# Reading a minibinder interface on a GntR-type protein

The target was an HTH gntR-type domain-containing protein from Bacillota, and the sequence used may represent just one domain. Its binding site combined the N-terminal segment with nearby helices and a short connecting loop.

Target sequence: MNYNAEMPIYLQVIHDLKKKMIQGKILPGEKLPSNRELAVLYKINQNTAARIYREMETHGYCYTKRGIGTFVMEEETMFETIKKEMAEELLSSFIHEMQDLGFEKDDIISKIADYKEERR

Starting binder, 85 residues: MEENEEIREEIEEALAELEAINEDVDEPQYAAHEALMRELRRSKDPEERREIRRELRRLNRKMYDFEQASFEAEEFLEEQLEAVE

Computed backbone of the complex, before any changes:
């Protein structure tokens, strides 16, 4: 995973994990990697890996079975909630950056409404 | 066997020290990041918002540099621990 300077690494890892859940690459009830396994996978220290899981647990995305591991919550409606939250975060960031460039709210709305995806 | 046990204890102690250092560095950085994000959410002045974003980028670069150094040190110690068996 390539990290950028716009946010802390632990938040970028959380976003990557949440994206994998939405994409079906991580399933409800699935056992997540251990702190050490996550640390190796994402090239982070184990303190950061532990913080990632604590943040996810606080938000209700996973739970820990003592001595066994950390597991994705089994409620499928959670993935729809995660998808909505991530979409709202992307939208908020987009709007704020457009405003920092000097675009007014009405201009931003018009650009979204008129947007056409270009051929690749 | 006795020499391996002493080496293992030294490595485990170094890992514990690294864990303490990581927490002492990481937690204030996370707190500083959260404080800057709160300032950004409250700010309506574009100039002020640009300055806060610049501060966030500087902090994120420091956090990234520490994360990488800490990961490499931790992996080195973990590899040594595995070699002791």
């Amino acid at each position: 995973m390539n990290y950028n300077a716009e946010m802390p690494i632990y938040l970028q890892v959380i976003h990557d994990l949440k994206k994998k859940m939405i994409q079906g690459k991580i399933l409800p009830g699935e056992k997540l990697p251990s702190n050490r396994e996550l640390a190796v996978l994402y090239k982070i220290n184990q303190n950061t890996a532990a913080r990632i899981y604590r943040e996810m647990e606080t938000h209700g995305y996973c739970y820990t079975k003592r001595g066994i591991g950390t597991f994705v919550m089994e409620e499928e409606t959670m993935f729809e909630t995660i998808k909505k939250e991530m979409a709202e975060e992307l939208l908020s960031s987009f709007i704020h950056e457009m405003q920092d460039l000097g675009f007014e709210k009405d201009d931003i709305i018009s650009k979204i409404a008129d947007y056409k995806e270009e051929r690749r | 066997m006795e020499e391996n046990e002493e080496i293992r204890e030294e490595i485990e102690e170094a890992l514990a020290e690294l864990e303490a250092i990581n927490e002492d560095v990481d937690e204030p950085q996370y707190a500083a990041h959260e404080a800057l994000m709160r300032e950004l959410r409250r700010s309506k002045d574009p100039e002020e918002r640009r300055e806060i974003r610049r501060e966030l980028r500087r902090l994120n670069r420091k956090m990234y540099d520490f994360e990488q150094a800490s990961f490499e040190a931790e992996e080195f110690l973990e590899e040594q621990l595995e070699a002791v068996e």

The binder presented two helices. Helix 1 met target P8, Y10, N47 and R51, while helix 2 ran past target D100, the N-terminal segment, the K43–N45 loop and R36. All structures and binding effects described here came from computation, and only experiments could confirm them.

Mutations always refer to the binder, and target residues are labelled as such. The starting design served as the first running best.

## 1. R53N+E74R

On helix 2, R53 formed a salt bridge with target D100, while E74 lay against target N45 and Q46 and hydrogen-bonded to the Q46 backbone. The variant ranked far worse than the start.

N53 had no lasting contact, and R74 only grazed target Q46. Arginine's side chain cannot accept a backbone hydrogen bond as glutamate's can, a plausible cost, although the two mutations were not separated.

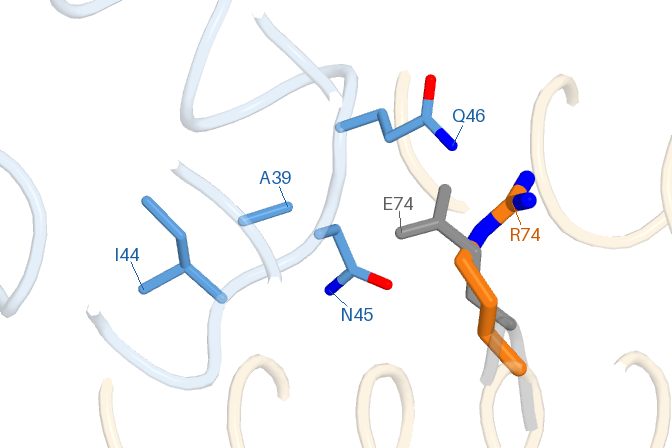
E74R near target N45 and Q46, with the old side chain in gray, the new one in orange and target residues in blue. These views use one predicted model apiece and draw its polar contacts as dashes; some don't hold up in repeat predictions, and the text doesn't count them.

## 2. R61Y+E67N

R61 on helix 2 hardly reached target A5. E67 sat against target I9, I44 and T48, with hydrogen bonds to N45 and T48. Predicted affinity was essentially unchanged.

Y61 rested on target A5. N67 stayed against target I9 and I44 and bonded to the K43 and N45 backbone, so the shorter amide may have offered an equivalent grip on the loop.

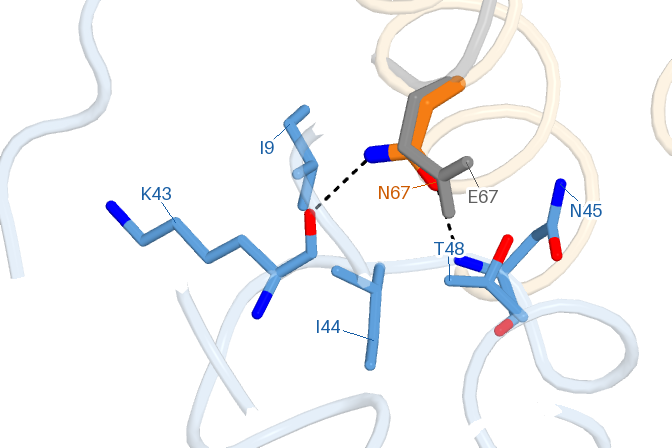
E67N among target I9, K43, I44, N45 and T48.

## 3. E67H+F71L

This variant changed E67, the partner of target N45 and T48, and F71, which lay a turn away against target K43 and I44. The modelled interface deteriorated.

H67 still bonded to target T48 but lost I9 and the hydrogen bonds to N45. L71 touched target A39, V40 and K43, and binder contacts with target E6, M7 and P8 thinned. Together the mutations may have shifted how helix 2 sat.

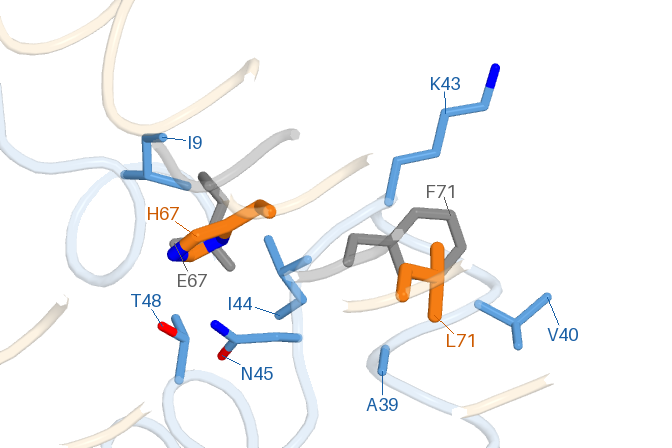
E67H+F71L with target I9, A39, V40, the K43–N45 loop and T48.

## 4. N22L+E27M

On helix 1, N22 brushed target N45 and N47, and E27 formed a salt bridge with target R51. The pair scored level with the running best.

L22 settled against both target asparagines, while M27 found no steady partner. Added packing may have offset the lost salt bridge, or neither mattered much.

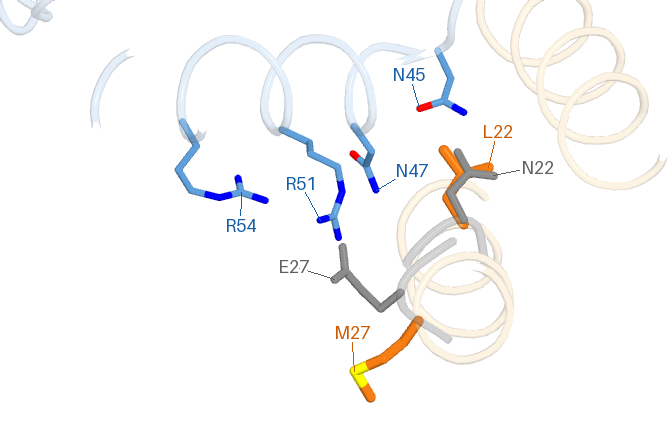
N22L+E27M near target N45, N47, R51 and R54.

## 5. E75D+E82D

Both glutamates, near the end of helix 2, were paired with target R36. Shortening them left the ranking about where it was.

D82 kept its salt bridge, whereas D75 merely skimmed target V40. With binder E78 also nearby, the arginine probably had enough acidic partners.

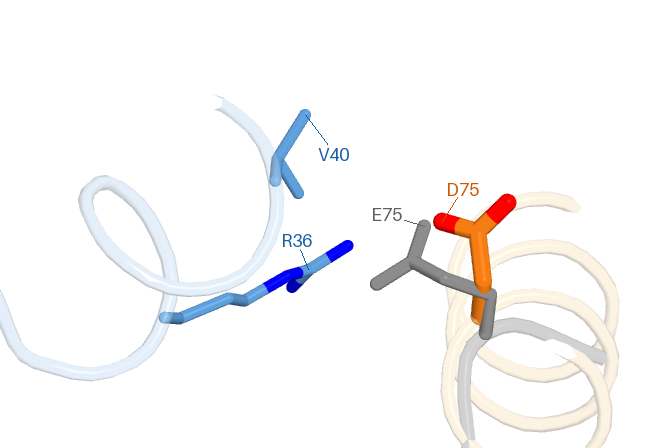
E75D beside target R36 and V40.

## 6. E27R+R49Y

E27 on helix 1 had a salt bridge to target R51, and R49 on helix 2 had one to target D100. The modelled interface neither improved nor deteriorated appreciably.

Neither replacement held a contact, though binder N22 gained a hydrogen bond to target N47. These charge pairs seemed dispensable, as often happens where water competes for them.

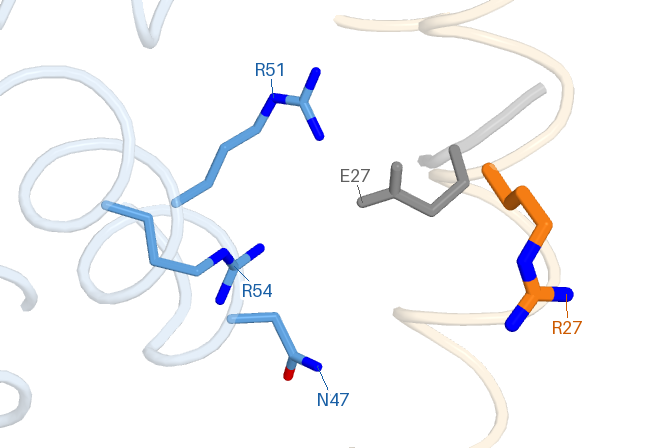
E27R with target N47, R51 and R54.

## 7. R53Y+E67N

R53 paired with target D100, and E67 hydrogen-bonded to target N45 and T48. This combination ranked alongside the starting design.

Y53 made no steady contact, and N67 again bonded to the backbone of target K43 and N45. Because losing the R53 salt bridge was tolerated, E74R became the likelier cause of the large drop in variant 1.

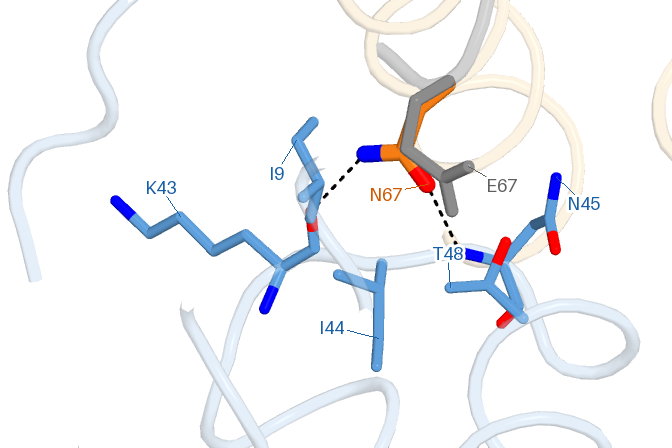
E67N beside target I9, T48 and the K43–N45 loop.

## 8. E23Q+E67F

E23 on helix 1 lay just within reach of target N47, while E67 combined its hydrogen bonds with packing against target I9, I44 and T48. Predicted affinity held steady.

Q23 leaned on target N47. F67 covered target I9, I44, N45 and T48 without hydrogen bonding, so nonpolar contact with the isoleucines may have compensated, perhaps helped by new bonds from binder D26 to target N45 and T48.

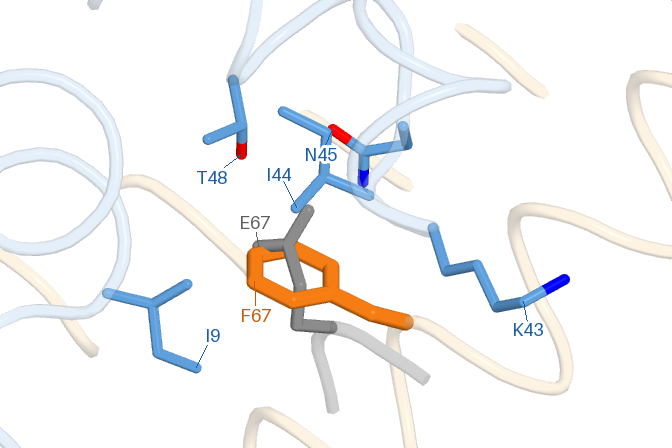
E67F among target I9, I44, N45 and T48.

## 9. S70M+F71R

These helix 2 neighbours faced the target loop, S70 hydrogen-bonding to N45 and F71 resting against K43 and I44. The mutations were predicted to destabilize the complex.

M70 touched target N45 without the hydrogen bond. R71 lay along the loop and bonded to the target K43 backbone. Losing the hydroxyl, or placing a positive charge beside that lysine, could explain the decline.

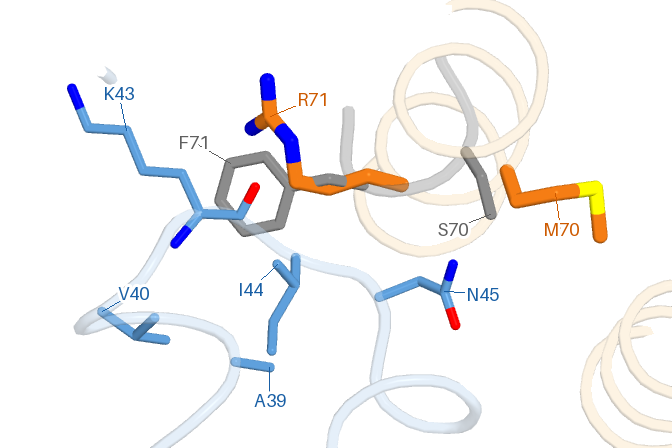
S70M+F71R with target A39, V40, K43, I44 and N45.

## 10. R49T+R53P

Both helix 2 arginines formed salt bridges with target D100. With the two replaced, the design scored about the same.

Neither T49 nor P53 engaged the target, which suggested that target D100 contributed little. Proline usually strains a helix, but no net penalty showed here.

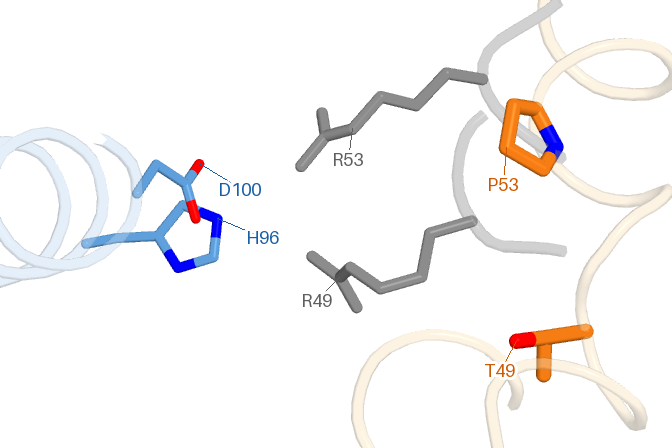
R49T+R53P opposite target H96 and D100.

## 11. E23N+E74N

E23 only brushed target N47, whereas E74 lay against target N45 and Q46 and bonded to the Q46 backbone. Predicted affinity fell.

N23 remained marginal, N74 lost steady contact, and binder E78 lost its hydrogen bond to target Q46. Asparagine is one carbon shorter than glutamate and probably could not reach the target backbone from position 74.

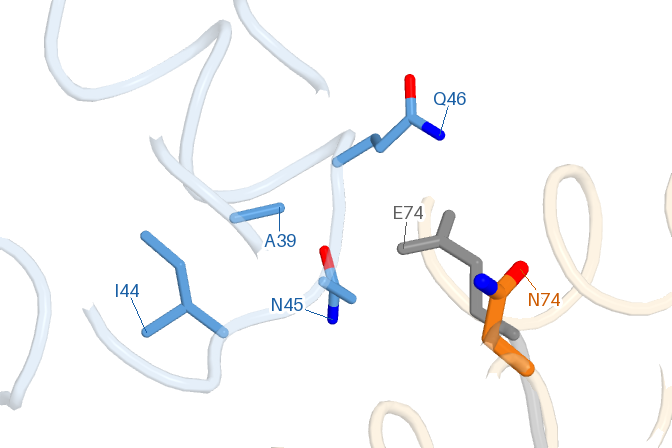
E74N near target A39, I44, N45 and Q46.

## 12. E23K+N60F

E23 sat at the fringe of target N47. N60 on helix 2 touched target A5 and M7 and hydrogen-bonded to the A5 and E6 backbone. The modelled interface improved, and this variant became the running best.

F60 exchanged those bonds for packing against target Y3, A5 and I9, and binder H33 gained contact with target M7. Since K23 still scarcely met the target, covering this nonpolar patch was the likelier source of the gain, though it was not tested alone.

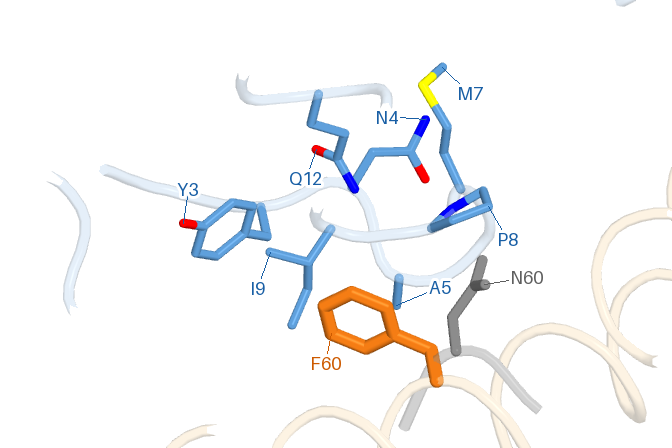
N60F beside the target's N-terminal segment, including Y3, A5, M7 and I9.

## 13. K23T+Y30Q

On helix 1 of the new running best, K23 grazed target N47, and Y30 lay against target Y10 and R51 while bonding to T48. The ranking hardly moved.

T23 hydrogen-bonded to target N47, and Q30 retained the contacts with target Y10 and R51. Binder E19 and N22 gained polar contacts as D26 and E27 lost theirs, apparently an even exchange.

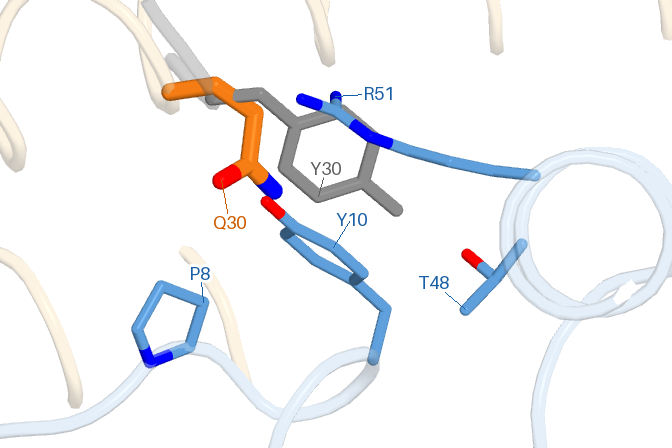
Y30Q with target P8, Y10, T48 and R51.

## 14. N22I+S70T

Both residues met target N45, N22 by packing from helix 1 and S70 through a hydrogen bond from helix 2. Predicted affinity rose, and both mutations were carried forward with E23K+N60F.

I22 lay against target N45 and N47, and T70 preserved the hydrogen bond. Binder K23 now rested on target N47, and binder H33 engaged target A5 and E6. The branched side chains may have fitted more snugly around target N45, but their separate contributions remained unknown.

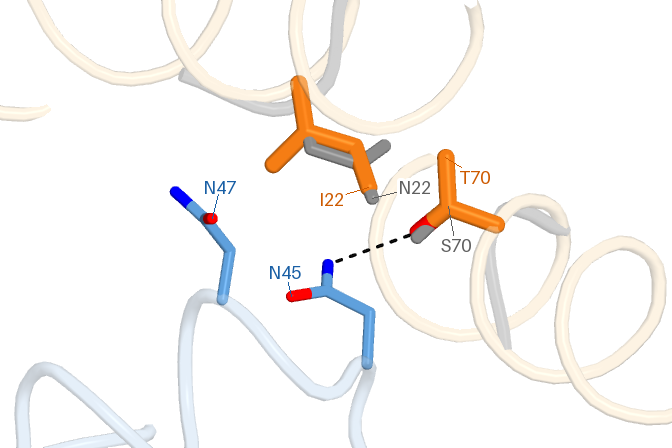
N22I+S70T around target N45 and N47.

## 15. H33Y+E74L

H33 on helix 1 bonded to the target A5 backbone and touched E6, M7 and P8. Binder E74 still held the target Q46 backbone. The variant scored far below the running best.

Y33 contacted target P8 and L11, L74 touched only target N45, and both backbone hydrogen bonds disappeared. Leucine's side chain cannot accept such a bond, which fitted the earlier losses at position 74, although the bulkier tyrosine may also have hurt.

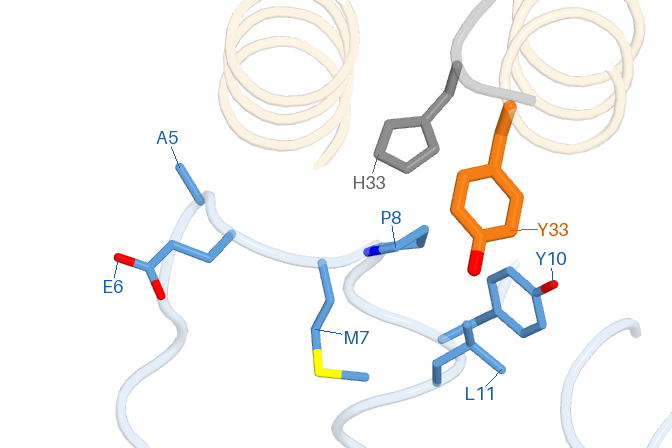
H33Y near target A5, E6, M7, P8 and L11.

## 16. E74Q+E78Y

E74 bonded to the backbone of target Q46, and E78, a turn further along, bonded to target Q46 and paired with R36. No clear change in stability was predicted.

Q74 reproduced the glutamate's contacts, while Y78 lay against target R36 and Q46 without the polar bonds. Position 74 therefore seemed to need reach and a hydrogen-bond acceptor more than a charge.

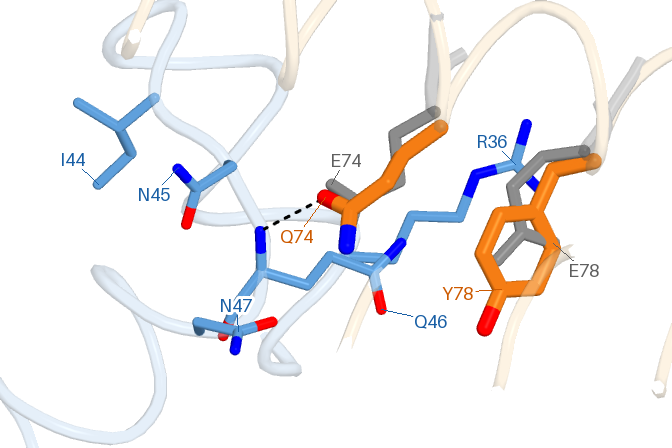
E74Q+E78Y with target R36, N45 and Q46.

## 17. R57I+F60L

On helix 2, R57 skimmed target A5, and F60 covered target Y3, N4, A5 and I9. The result was comparable to the running best.

I57 had no steady partner, and L60 lay instead against target E6, M7 and P8. An aromatic ring was apparently optional, with another hydrophobic side chain able to use a different part of this segment.

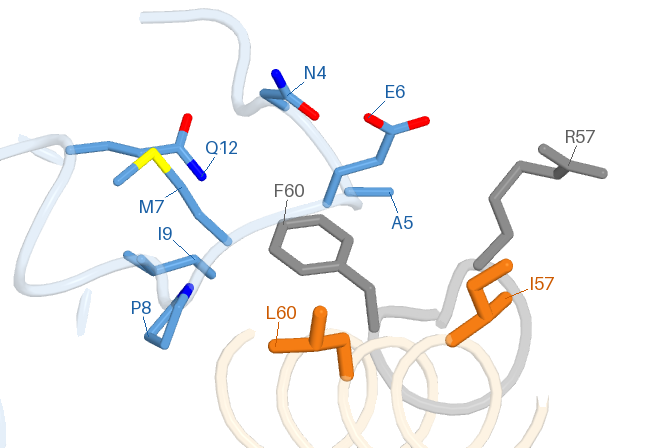
R57I+F60L along target N4–I9.

## 18. I22N+F71I

I22 rested on target N45 and N47, and F71 by now spanned target A39, V40, K43 and I44. This variant ranked worse.

The restored N22 bonded to target N45 and touched N47. I71 contacted the target's K43–N45 loop but no longer A39 or V40. Poorer packing at either position could have been responsible, as could binder H33 losing its hold on target A5.

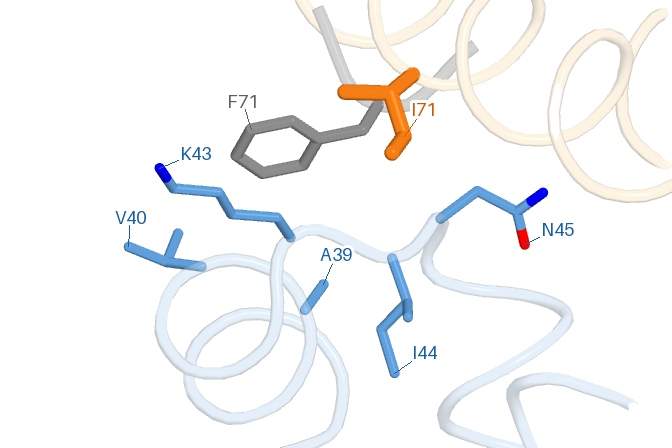
F71I among target A39, V40, K43, I44 and N45.

## 19. F71G+E74Q

F71 covered target A39, V40, K43 and I44, next to the bond from E74 to the target Q46 backbone. Predicted affinity stayed about the same, and the running best was retained.

G71 barely reached the loop. Q74 kept the backbone bond and added one to target N47, while binder Q68 met target K43. These gains may have compensated, but the contacts did not clearly explain why glycine was tolerated when variants carrying leucine, arginine or isoleucine here ranked worse.

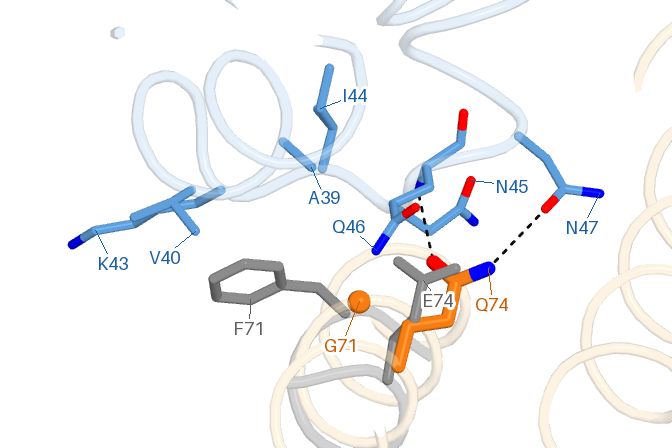
F71G+E74Q with target A39, V40 and K43–N47.

## The final design and what this target favors

Variant 14 was the best overall. It carried N22I+E23K+N60F+S70T, ranked far better than the start and had a confidently predicted interface.

Final sequence: MEENEEIREEIEEALAELEAIIKDVDEPQYAAHEALMRELRRSKDPEERREIRRELRRLFRKMYDFEQATFEAEEFLEEQLEAVE

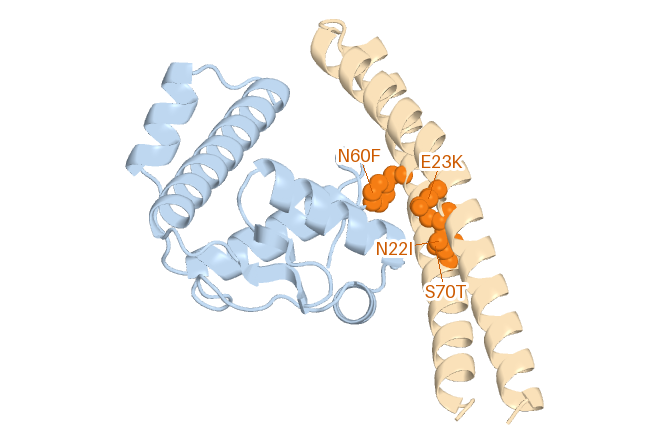
The final complex, with the target in pale blue, the binder in pale orange and side chains that differ from the start as orange spheres.

The predictions most consistently favored glutamate or glutamine at binder position 74, long enough to hydrogen-bond to the target Q46 backbone. They also favored a hydrophobic residue at 60, phenylalanine or leucine, against the target's N-terminal segment, and isoleucine at 22 together with threonine at 70 around target N45. Because mutations came in pairs, each single-position preference remained an inference.

Binder Y30, H33, Y64, E67 and F71 completed the central interface, with position 67 also accommodating asparagine or phenylalanine. Salt bridges to target R51 and D100 appeared expendable, and the acidic cluster facing target R36 tolerated losing a member.

The predictions argued against arginine, asparagine or leucine at 74, and less clearly against leucine, isoleucine or arginine at 71. H33Y, E67H and S70M, which each removed hydrogen bonding, appeared only in variants that ranked worse. Overall, the favored binder added nonpolar packing while preserving its hydrogen bonds to target N45 and Q46.